# Designing an antibody against a Streptomyces anti-sigma-factor antagonist

The target is an anti-sigma-factor antagonist from Streptomyces: MDLHGDRAAIRLTGEVDLGTAPGLRRAICACLGQHRPCALDLHLAEVSFCDCTGLNTLLWARLEAADAGAALVVRGPLQSGVARLLSVTGTDTVLGPLAA

The starting antibody Fv, numbered sequentially along each chain: VH: EVKLVESGGGLVKPGGSLKLSCAASGFTSDLFYMSWVRQSPEKRLEWVAEVKQDINKKYYPDTVTGRFTISRDNAKNILYLEMSSLRSEDTAMYYCTRYDLESDPASYFAYWGQGTLVTVSA VL: DILLTQSPASLSASVGETVTITCRASENIFNILAWYQQKQGKSPQLLVYNAANLAEGVPSRFSGSGSDTQFSLKINTLQPEDFGTYYCQHRGEGSTTFGGGTKLEIK

Modelled complex:
């Protein structure tokens, strides 16, 4: 579903952690700078592991998208470990699938 | 080794203008954000400008909006702060800051210059 | 805009003591908070990021804790080189906010 017309999507797989965070940040910056989307969809269904570094990278992505004029939209379903991390930290209020 | 060196500070009367420069050297990342942060005589820190080159956007707090302009010369690796309509409350040490988006502490001021002093008084 | 309130504004402590400095945010900032140390006559230096992670080269006697709206910086076994001013900082949407600072004086 198109929320704002121009949408971009990034599909993440595997781990979101210290080792993968720099590459993710580069990809998000390139997407926002080159495509100038109204919305950025992050597809997390294939993410099998996320730690606190990975979580902070997702929170960063939300702020960077907003600064670029895009809404960050997390697309699930989330695997249980990732969903639990968002729930226990309270970040599901801003990062949960179809969060406002 | 990495280095940020500010220059262009000095004494100026209220209503005057100054242009600060920050020369960056030794950095290897091409994905970074740069900012200006000032410190008042009372030692309060205030962010006053940021440029995000990848999205071509500049950000300012209300305290300086309309009076300060941040810009960057990518070829020369120099950050600028143009200040106009200066007031006595703009008196501060002005620091150039940078953070590389490929480092772990993204969104934090990892690198600071030595600062350049701006004094606004009659 | 998010306001960061630090306490105390200043404190004195002896070498070897343990001190705790606090920072309160006006709204939930999760763990997006940093601490900086500024020694007299020097630029601020990053000490802690993401509320609890030590920056590279920072001694283990420093530790950060907290989340959401309440954060602390703890310095165990104070050393002479630890005196100076400590600031908390948050980066939000299109803006950055610093706390008012805590001056640590060592007797």
């Amino acid at each position: 579903m198109d929320l704002h017309g121009d949408r971009a999507a990034i599909r993440l797989t595997g781990e979101v952690d210290l080792g993968t965070a720099p590459g993710l940040r580069r990809a998000i910056c390139a997407c926002l700078g080159q495509h100038r989307p109204c919305a950025l969809d992050l597809h997390l269904a294939e993410v099998s592991f996320c730690d606190c570094t990975g979580l902070n990278t997702l929170l960063w992505a939300r702020l960077e998208a907003a600064d670029a004029g895009a809404a960050l939209v997390v697309r699930g379903p989330l695997q249980s470990g990732v969903a639990r991390l968002l729930s226990v930290t309270g970040t599901d209020t801003v990062l949960g699938p179809l969060a406002a | 080794e990495v280095k940020l060196v500010e220059s262009g500070g000095g004494l100026v009367k209220p209503g005057g203008s100054l242009k600060l420069s920050c020369a960056a050297s030794g950095f290897t990342s091409d994905l970074f954000y740069m900012s200006w942060v000032r410190q008042s005589p009372e030692k309060r820190l205030e962010w006053v400008a940021e440029v995000k080159q990848d999205i071509n956007k500049k950000y300012y707090p209300d305290t300086v909006t309309g009076r300060f302009t941040i810009s960057r010369d990518n070829a020369k690796n120099i950050l600028y702060l143009e200040m106009s309509s200066l007031r006595s409350e703009d008196t501060a040490m002005y620091y150039c800051t940078r953070y590389d988006l490929e480092s772990d502490p993204a969104s934090y001021f990892a690198y600071w210059g030595q600062g350049t002093l701006v004094t606004v008084s009659a | 805009d998010i306001l960061l309130t630090q306490s105390p504004a200043s404190l004195s402590a002896s070498v070897g003591e343990t001190v705790t400095i606090t920072c309160r945010a006006s709204e939930n900032i999760f763990n997006i908070l940093a601490w900086y140390q500024q020694k007299q006559g020097k630029s601020p230096q990053l000490l802690v990021y993401n509320a609890a992670n030590l920056a590279e080269g920072v001694p283990s006697r420093f530790s950060g804790s907290g989340s959401d709206t309440q954060f602390s910086l703890k310095i165990n076994t104070l050393q002479p080189e630890d005196f100076g001013t400590y600031y908390c900082q948050h980066r939000g949407e299109g803006s950055t906010t610093f706390g008012g600072g805590t001056k640590l004086e060592i007797k």

All structures and outcomes here come from computational prediction, and real binding may differ.

## Heavy-chain Leu101Phe, light-chain Gly92Pro

Phenylalanine in place of heavy-chain Leu101, with proline in place of light-chain Gly92, is expected to hurt badly. In CDR-H3, the leucine rests on target Trp60 while its backbone hydrogen-bonds to target Arg25. The CDR-L3 glycine grazes target Leu63. The mutant has no reliable pose, so crowding or loop strain is only a guess. The starting antibody remains the working design.

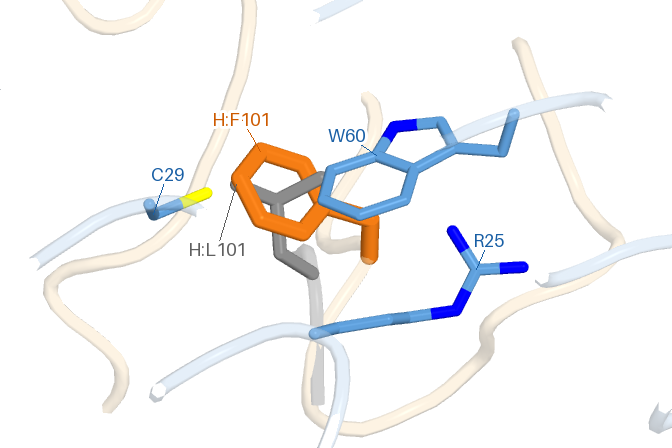
Phenylalanine in place of heavy-chain Leu101 near target Arg25, Cys29 and Trp60, with the old side chain gray, the new one orange and the target blue. The close-ups each come from a single predicted structure, whose polar contacts are dashed; the description keeps to bonds found in a majority of the models.

## Heavy-chain Leu101Asp, light-chain Gly94Gln

Aspartate in place of heavy-chain Leu101 and glutamine in place of light-chain Gly94 are expected to hurt greatly. No dependable complex emerges. Aspartate is a poor partner for the ring of target Trp60, and glutamine might disturb the backbone hydrogen bond from light-chain Gly94 to target Asp67. Neither is kept.

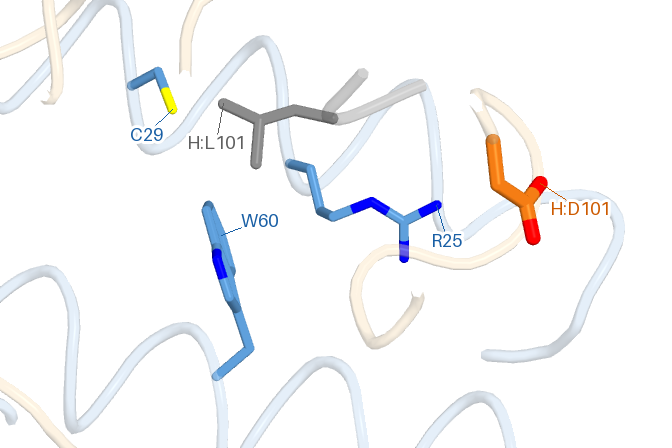
Aspartate at heavy-chain 101, overlaid on the earlier pose near target Arg25, Cys29 and Trp60.

## Heavy-chain Glu102Asp and Ser103Glu

Aspartate in place of heavy-chain Glu102, plus glutamate in place of Ser103, is expected to help. These CDR-H3 positions keep their contacts: a salt bridge from 102 to target Arg26 and a backbone hydrogen bond from 103 to target Arg25. Extra negative charge beside two arginines may explain the gain, though neither swap can be credited alone. Both enter the working design.

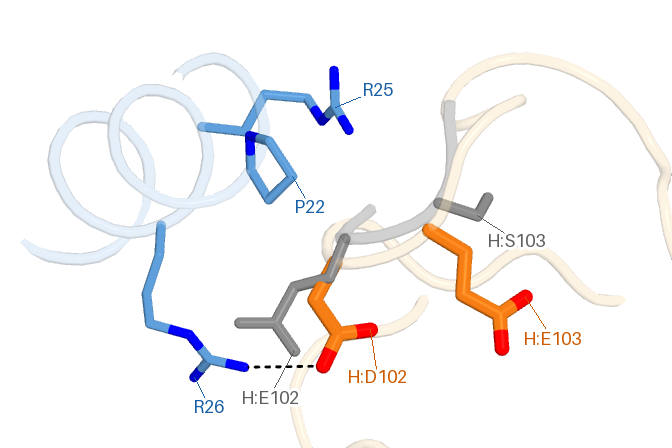
Heavy-chain Asp102 and Glu103 with target Pro22, Arg25 and Arg26.

## Heavy-chain Tyr33Leu, light-chain Gly92Arg

With leucine in place of heavy-chain Tyr33 and arginine in place of light-chain Gly92, the mutant is expected to hurt binding severely. The CDR-H1 tyrosine lies against target Glu64 and hydrogen-bonds to it, which leucine's side chain cannot do. Arginine adds bulk near target Leu63. The pose becomes uncertain, and both swaps are dropped.

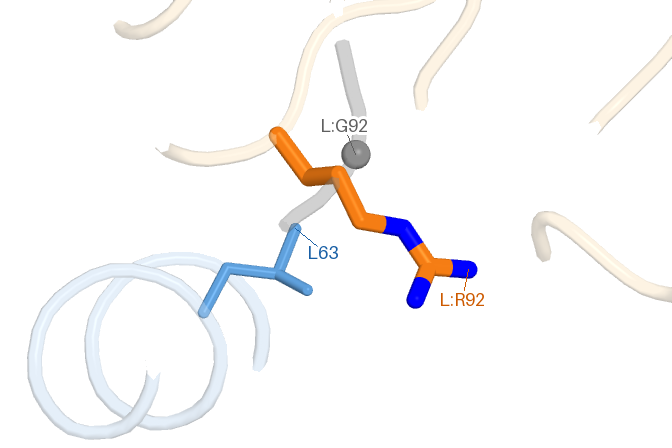
Arginine at light-chain 92, overlaid on the earlier pose beside target Leu63.

## Heavy-chain Tyr59Pro, light-chain Asn31Arg and Gly92Ser

This mutant has proline in place of heavy-chain Tyr59, arginine in place of light-chain Asn31 and serine in place of light-chain Gly92. It is expected to hurt. Proline loses the CDR-H2 tyrosine's packing on target Asp67 and its hydrogen bond to that residue's backbone. In CDR-L1, a hydrogen bond to target Asn56 fades to a glancing contact. Serine, like glycine, only brushes target Leu63, while light-chain Glu93 ends up near the like-charged target Asp67. The working design stands.

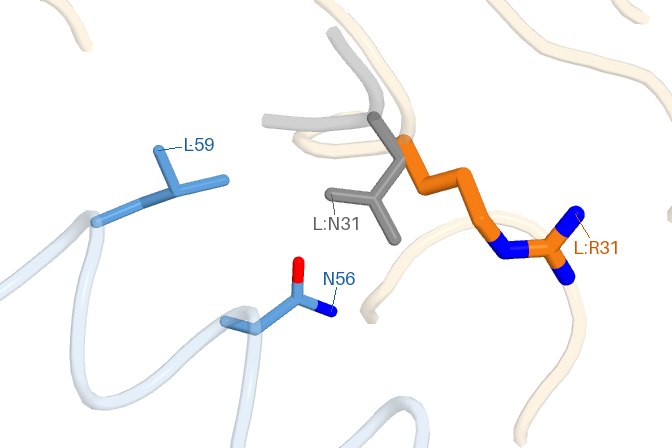
Arginine in place of light-chain Asn31, with target Asn56 and Leu59.

## Heavy-chain Leu31Asp and Glu103Tyr

Putting aspartate in place of heavy-chain Leu31 and tyrosine in place of Glu103 is expected to hurt a great deal. The CDR-H1 leucine covers target Arg26 and Cys29, a job that probably needs its nonpolar surface, and tyrosine removes an acid near target Arg25. With no trustworthy pose to separate the effects, both swaps are set aside.

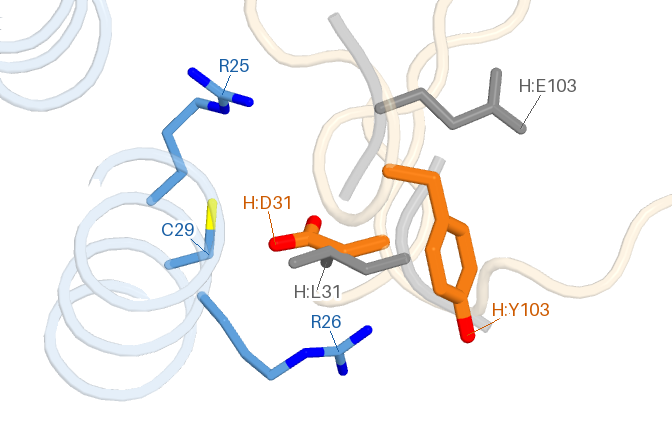
Heavy-chain Asp31 and Tyr103, overlaid on the earlier pose near target Arg25, Arg26 and Cys29.

## Light-chain Phe30Met and Asn31Ser

Methionine in place of light-chain Phe30, alongside serine in place of Asn31, is expected to hurt sharply. The phenylalanine sits on target Thr91 and Val94; methionine keeps Val94 but trades Thr91 for Leu59. Serine loses the hydrogen bond to target Asn56, and light-chain Ile32 comes off target Leu59. Heavy-chain Lys57 gains a hydrogen bond to the target Asp67 backbone, apparently too little to offset the poorer CDR-L1 fit. Neither swap stays.

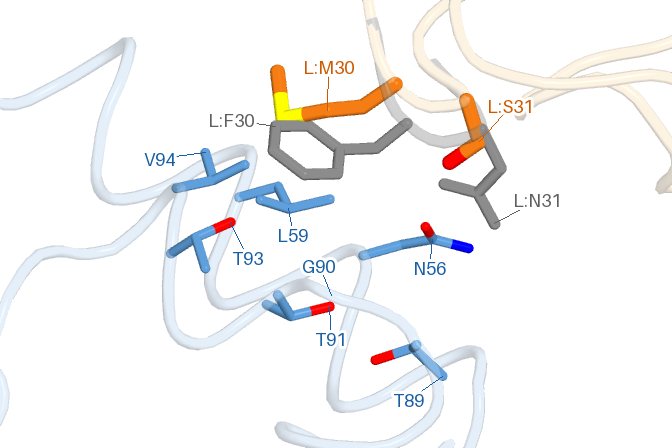
Light-chain Met30 and Ser31 with target Asn56, Leu59, Thr91 and Val94.

## Heavy-chain Leu31Ile and Leu101Glu, light-chain Phe30Gln

Isoleucine in place of heavy-chain Leu31, glutamate in place of heavy-chain Leu101 and glutamine in place of light-chain Phe30 are together expected to hurt heavily. The pose is unreliable. Isoleucine changes the shape offered to target Arg26 and Cys29, while the other swaps make the partners of target Trp60 and Val94 polar. Lost nonpolar packing is a plausible cause, and the mutant is discarded.

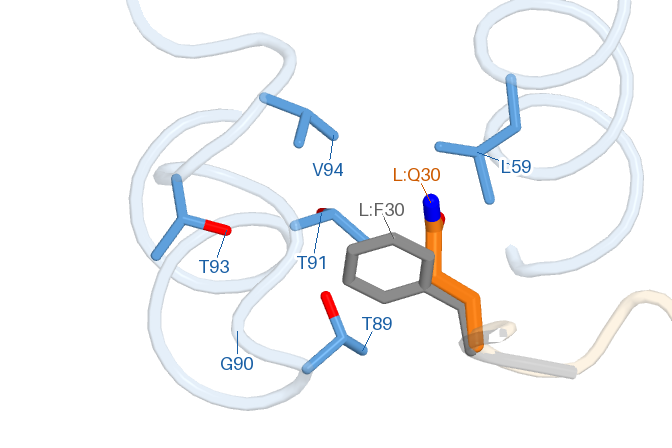
Glutamine at light-chain 30, overlaid on the earlier pose near target Leu59, Thr91 and Val94.

## Heavy-chain Ile55Gly

Glycine in place of heavy-chain Ile55 is expected to hurt. The CDR-H2 isoleucine nestles against target Leu32 and Ala68, whereas glycine makes no lasting contact. Heavy-chain Ala106 also leaves target Arg25, although light-chain Asn50 gains a hydrogen bond to target Asn56. This lone swap suggests that covering the nonpolar patch matters, and the isoleucine stays.

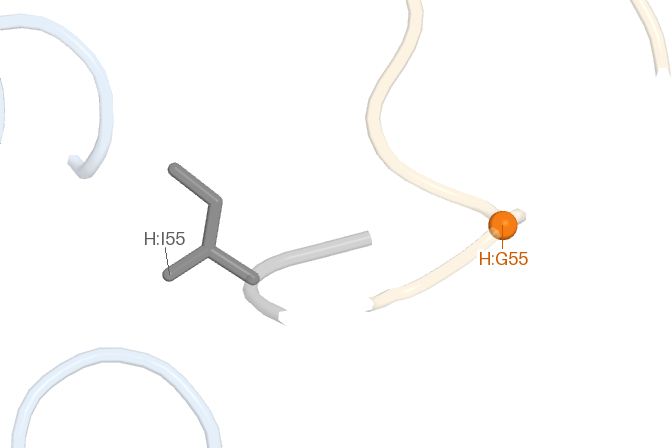
Glycine in place of heavy-chain Ile55, with the old binder overlaid on the new pose and no target residue near enough to draw.

## Heavy-chain Glu103Pro

Proline in place of heavy-chain Glu103 is expected to hurt substantially. The backbone hydrogen bond to target Arg25 disappears, leaving faint contact with it and target Leu18. Heavy-chain Ala106 slips off that arginine too, while light-chain Glu93 gains packing on target Leu63. Serine and glutamate both support the hydrogen bond, so proline's rigid ring probably distorts the loop. Glutamate is retained.

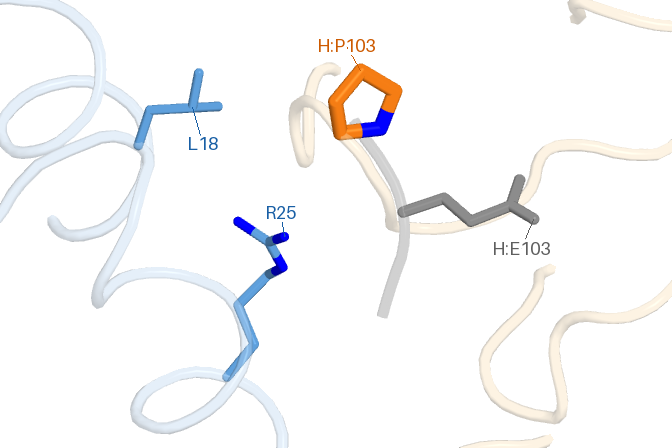
Proline in place of heavy-chain Glu103, with target Leu18 and Arg25.

## Heavy-chain Leu31Gln and Lys52Tyr, light-chain Ile32Phe

Here glutamine in place of heavy-chain Leu31, tyrosine in place of heavy-chain Lys52 and phenylalanine in place of light-chain Ile32 are expected to hurt severely. Tyrosine cannot reproduce the CDR-H2 lysine's salt bridges to target Glu64 and Asp67. Glutamine is a more polar cover for target Cys29, and phenylalanine may crowd target Leu59, where the isoleucine rests. No convincing pose remains to show which matters, and none is kept.

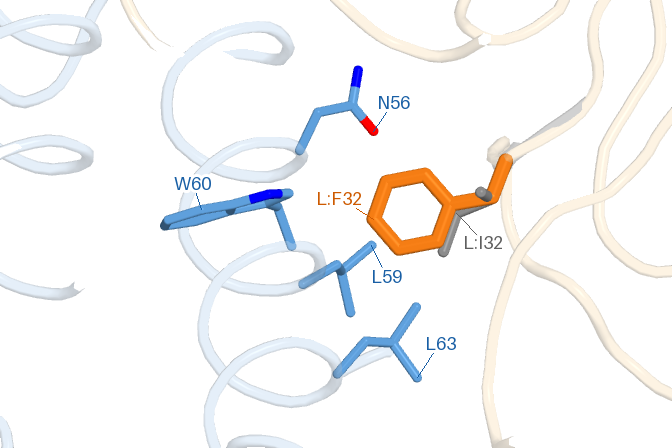
Phenylalanine at light-chain 32, overlaid on the earlier pose near target Asn56, Leu59, Trp60 and Leu63.

## Heavy-chain Asp104Glu

Glutamate in place of heavy-chain Asp104 is expected to help. Both acids lie against target Leu18, but glutamate, one methylene longer, also forms a salt bridge with target Arg25. Heavy-chain Leu101 gains packing on that arginine, while heavy-chain Tyr59 lets go of target Asp67. Since the charge is unchanged, reach is the likely advantage. The swap joins the working design.

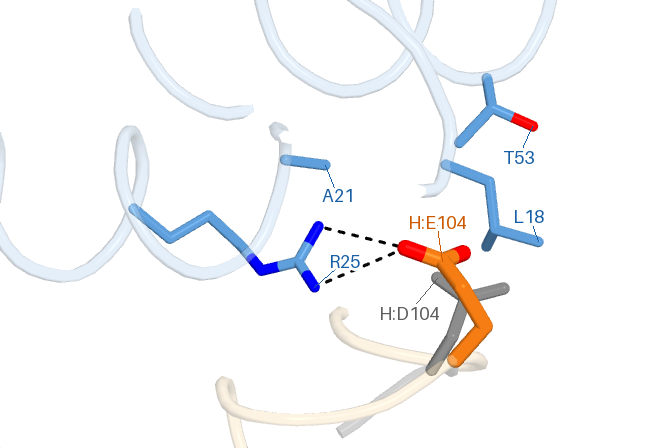
Glutamate in place of heavy-chain Asp104, with target Leu18, Ala21, Arg25 and Thr53.

## Heavy-chain Leu101Ser, light-chain Asn50Thr

A mutant with serine in place of heavy-chain Leu101 and threonine in place of light-chain Asn50 is expected to hurt binding greatly. Serine offers little surface to target Arg25 and Trp60, and threonine alters the CDR-L2 contact with target Asn56. The complex cannot be placed with confidence, so the working design is unchanged.

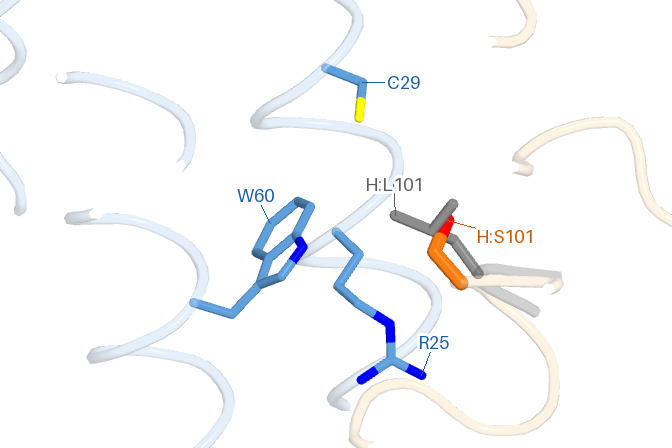
Serine at heavy-chain 101, overlaid on the earlier pose near target Arg25, Cys29 and Trp60.

## Heavy-chain Leu31Arg and Tyr33Ile

Arginine in place of heavy-chain Leu31, with isoleucine in place of Tyr33, is expected to hurt badly. The first would put positive charge against target Arg26, and the second removes the hydroxyl that bonds to target Glu64. Either could explain the lack of a credible pose, and both are left behind.

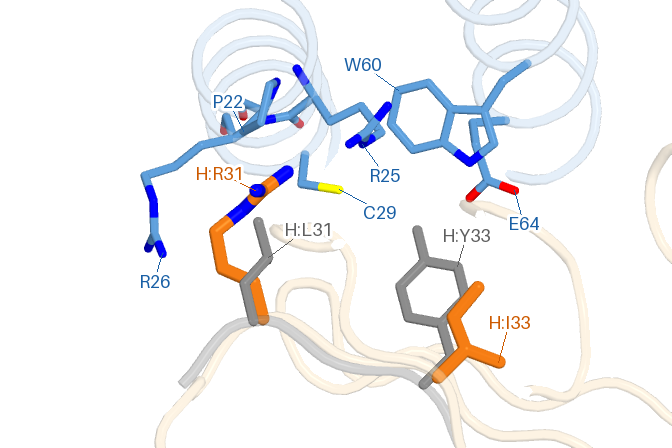
Heavy-chain Arg31 and Ile33, overlaid on the earlier pose near target Arg26, Cys29 and Glu64.

## Light-chain Glu93Asp

Aspartate in place of light-chain Glu93 is expected to hurt. The CDR-L3 glutamate lies on target Ala66, while the shorter acid sits near target Asp67, where repulsion is likely. In the heavy chain, Ile55 and Tyr59 regain contacts, but Asp54 loses a salt bridge to target Arg36 and Leu101 its packing on target Arg25. Glutamate stays.

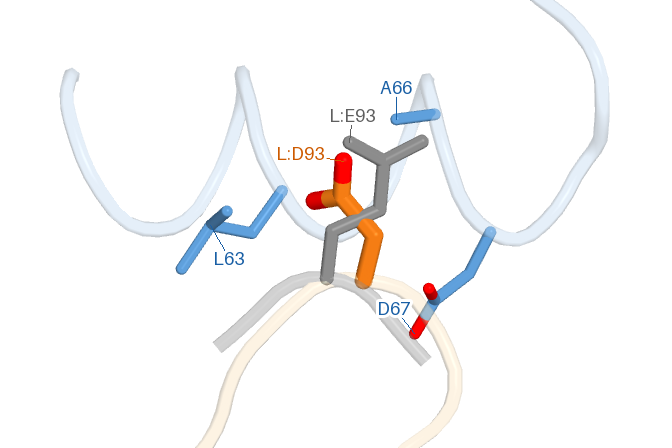
Aspartate in place of light-chain Glu93, with target Leu63, Ala66 and Asp67.

## Heavy-chain Lys57Arg, Tyr99Arg and Ser107Asn

Arginine in place of heavy-chain Lys57, arginine in place of Tyr99 and asparagine in place of Ser107 are expected to help. In CDR-H2, Arg57 remains near the like-charged target Arg36 but adds a hydrogen bond to the target Leu32 backbone and packing on target Ala68. In CDR-H3, Arg99 just reaches target Glu64, where tyrosine had no stable contact. Heavy-chain Asn107 skims target Trp60, as serine did, and also Leu63.

Elsewhere in the heavy chain, Tyr59 recovers its hydrogen bond to target Asp67, and Lys52 shifts its packing there from target Glu64. Heavy-chain Glu50 now lies near that like-charged aspartate, and Leu101 loses packing on target Arg25. Heavy-chain Arg57 makes the clearest new contacts, but its share is untested. All three swaps enter the working design.

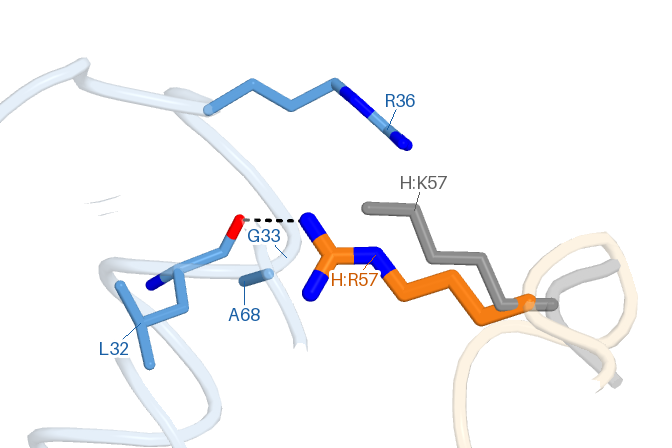
Arginine in place of heavy-chain Lys57, with target Leu32, Gly33, Arg36 and Ala68.

## Light-chain Gly92Val

Valine in place of light-chain Gly92 is expected to hurt. It touches target Leu63 as faintly as glycine does, and neighboring light-chain Glu93 loses a salt bridge to target Arg62. Mutants with proline, arginine or serine here also fare worse, albeit with other swaps, so the loop may need glycine's flexibility. Glycine is kept.

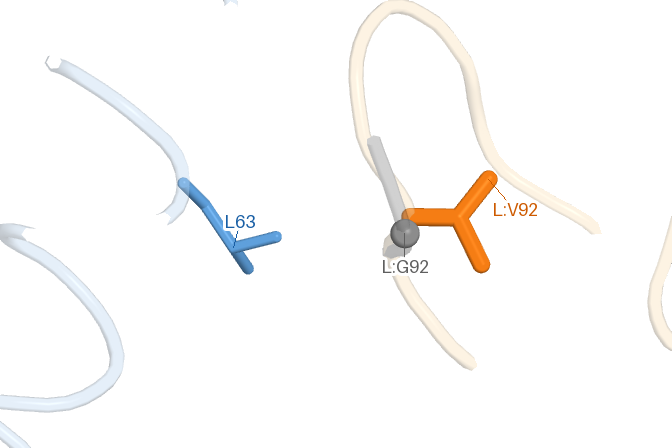
Valine in place of light-chain Gly92, beside target Leu63.

## The resulting design

The best design carries heavy-chain Arg57, Arg99, Asp102, Glu103, Glu104 and Asn107, with the original light chain. Its interface is confidently modelled, and it is predicted to be far better than the start.

Its sequence: VH: EVKLVESGGGLVKPGGSLKLSCAASGFTSDLFYMSWVRQSPEKRLEWVAEVKQDINRKYYPDTVTGRFTISRDNAKNILYLEMSSLRSEDTAMYYCTRRDLDEEPANYFAYWGQGTLVTVSA VL: DILLTQSPASLSASVGETVTITCRASENIFNILAWYQQKQGKSPQLLVYNAANLAEGVPSRFSGSGSDTQFSLKINTLQPEDFGTYYCQHRGEGSTTFGGGTKLEIK

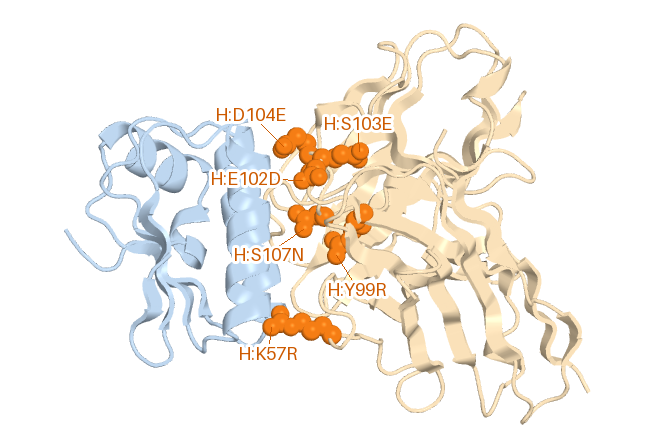
The whole complex, with the target pale blue, the antibody pale orange and the changed side chains as orange spheres.

## What this target wants

The predictions favor matching charges at two sites. Target Arg25 and Arg26 suit acids at heavy-chain 30 and 102 to 104, with glutamate's reach at 104 and a backbone free to hydrogen-bond at 103. Target Glu64 and Asp67 pair with heavy-chain Lys52 and light-chain Arg91, supported by hydrogen bonds from heavy-chain Tyr33 and Tyr59 and the light-chain Gly94 backbone.

They also favor keeping the nonpolar contacts: heavy-chain Leu31 on target Cys29, heavy-chain Leu101 on target Trp60, light-chain Phe30 on target Val94 and light-chain Ile32 on target Leu59. Light-chain Asn31 supplies a hydrogen bond to target Asn56. These positions change only in combined swaps, so their individual importance is inferred. Target Leu32 and Ala68 appear to want a partner, first heavy-chain Ile55 and finally Arg57.

The clearest things the predictions disfavor, each tested alone, are proline at heavy-chain 103, glycine at heavy-chain 55, valine at light-chain 92, and a shorter acid at light-chain 93, which lands near target Asp67.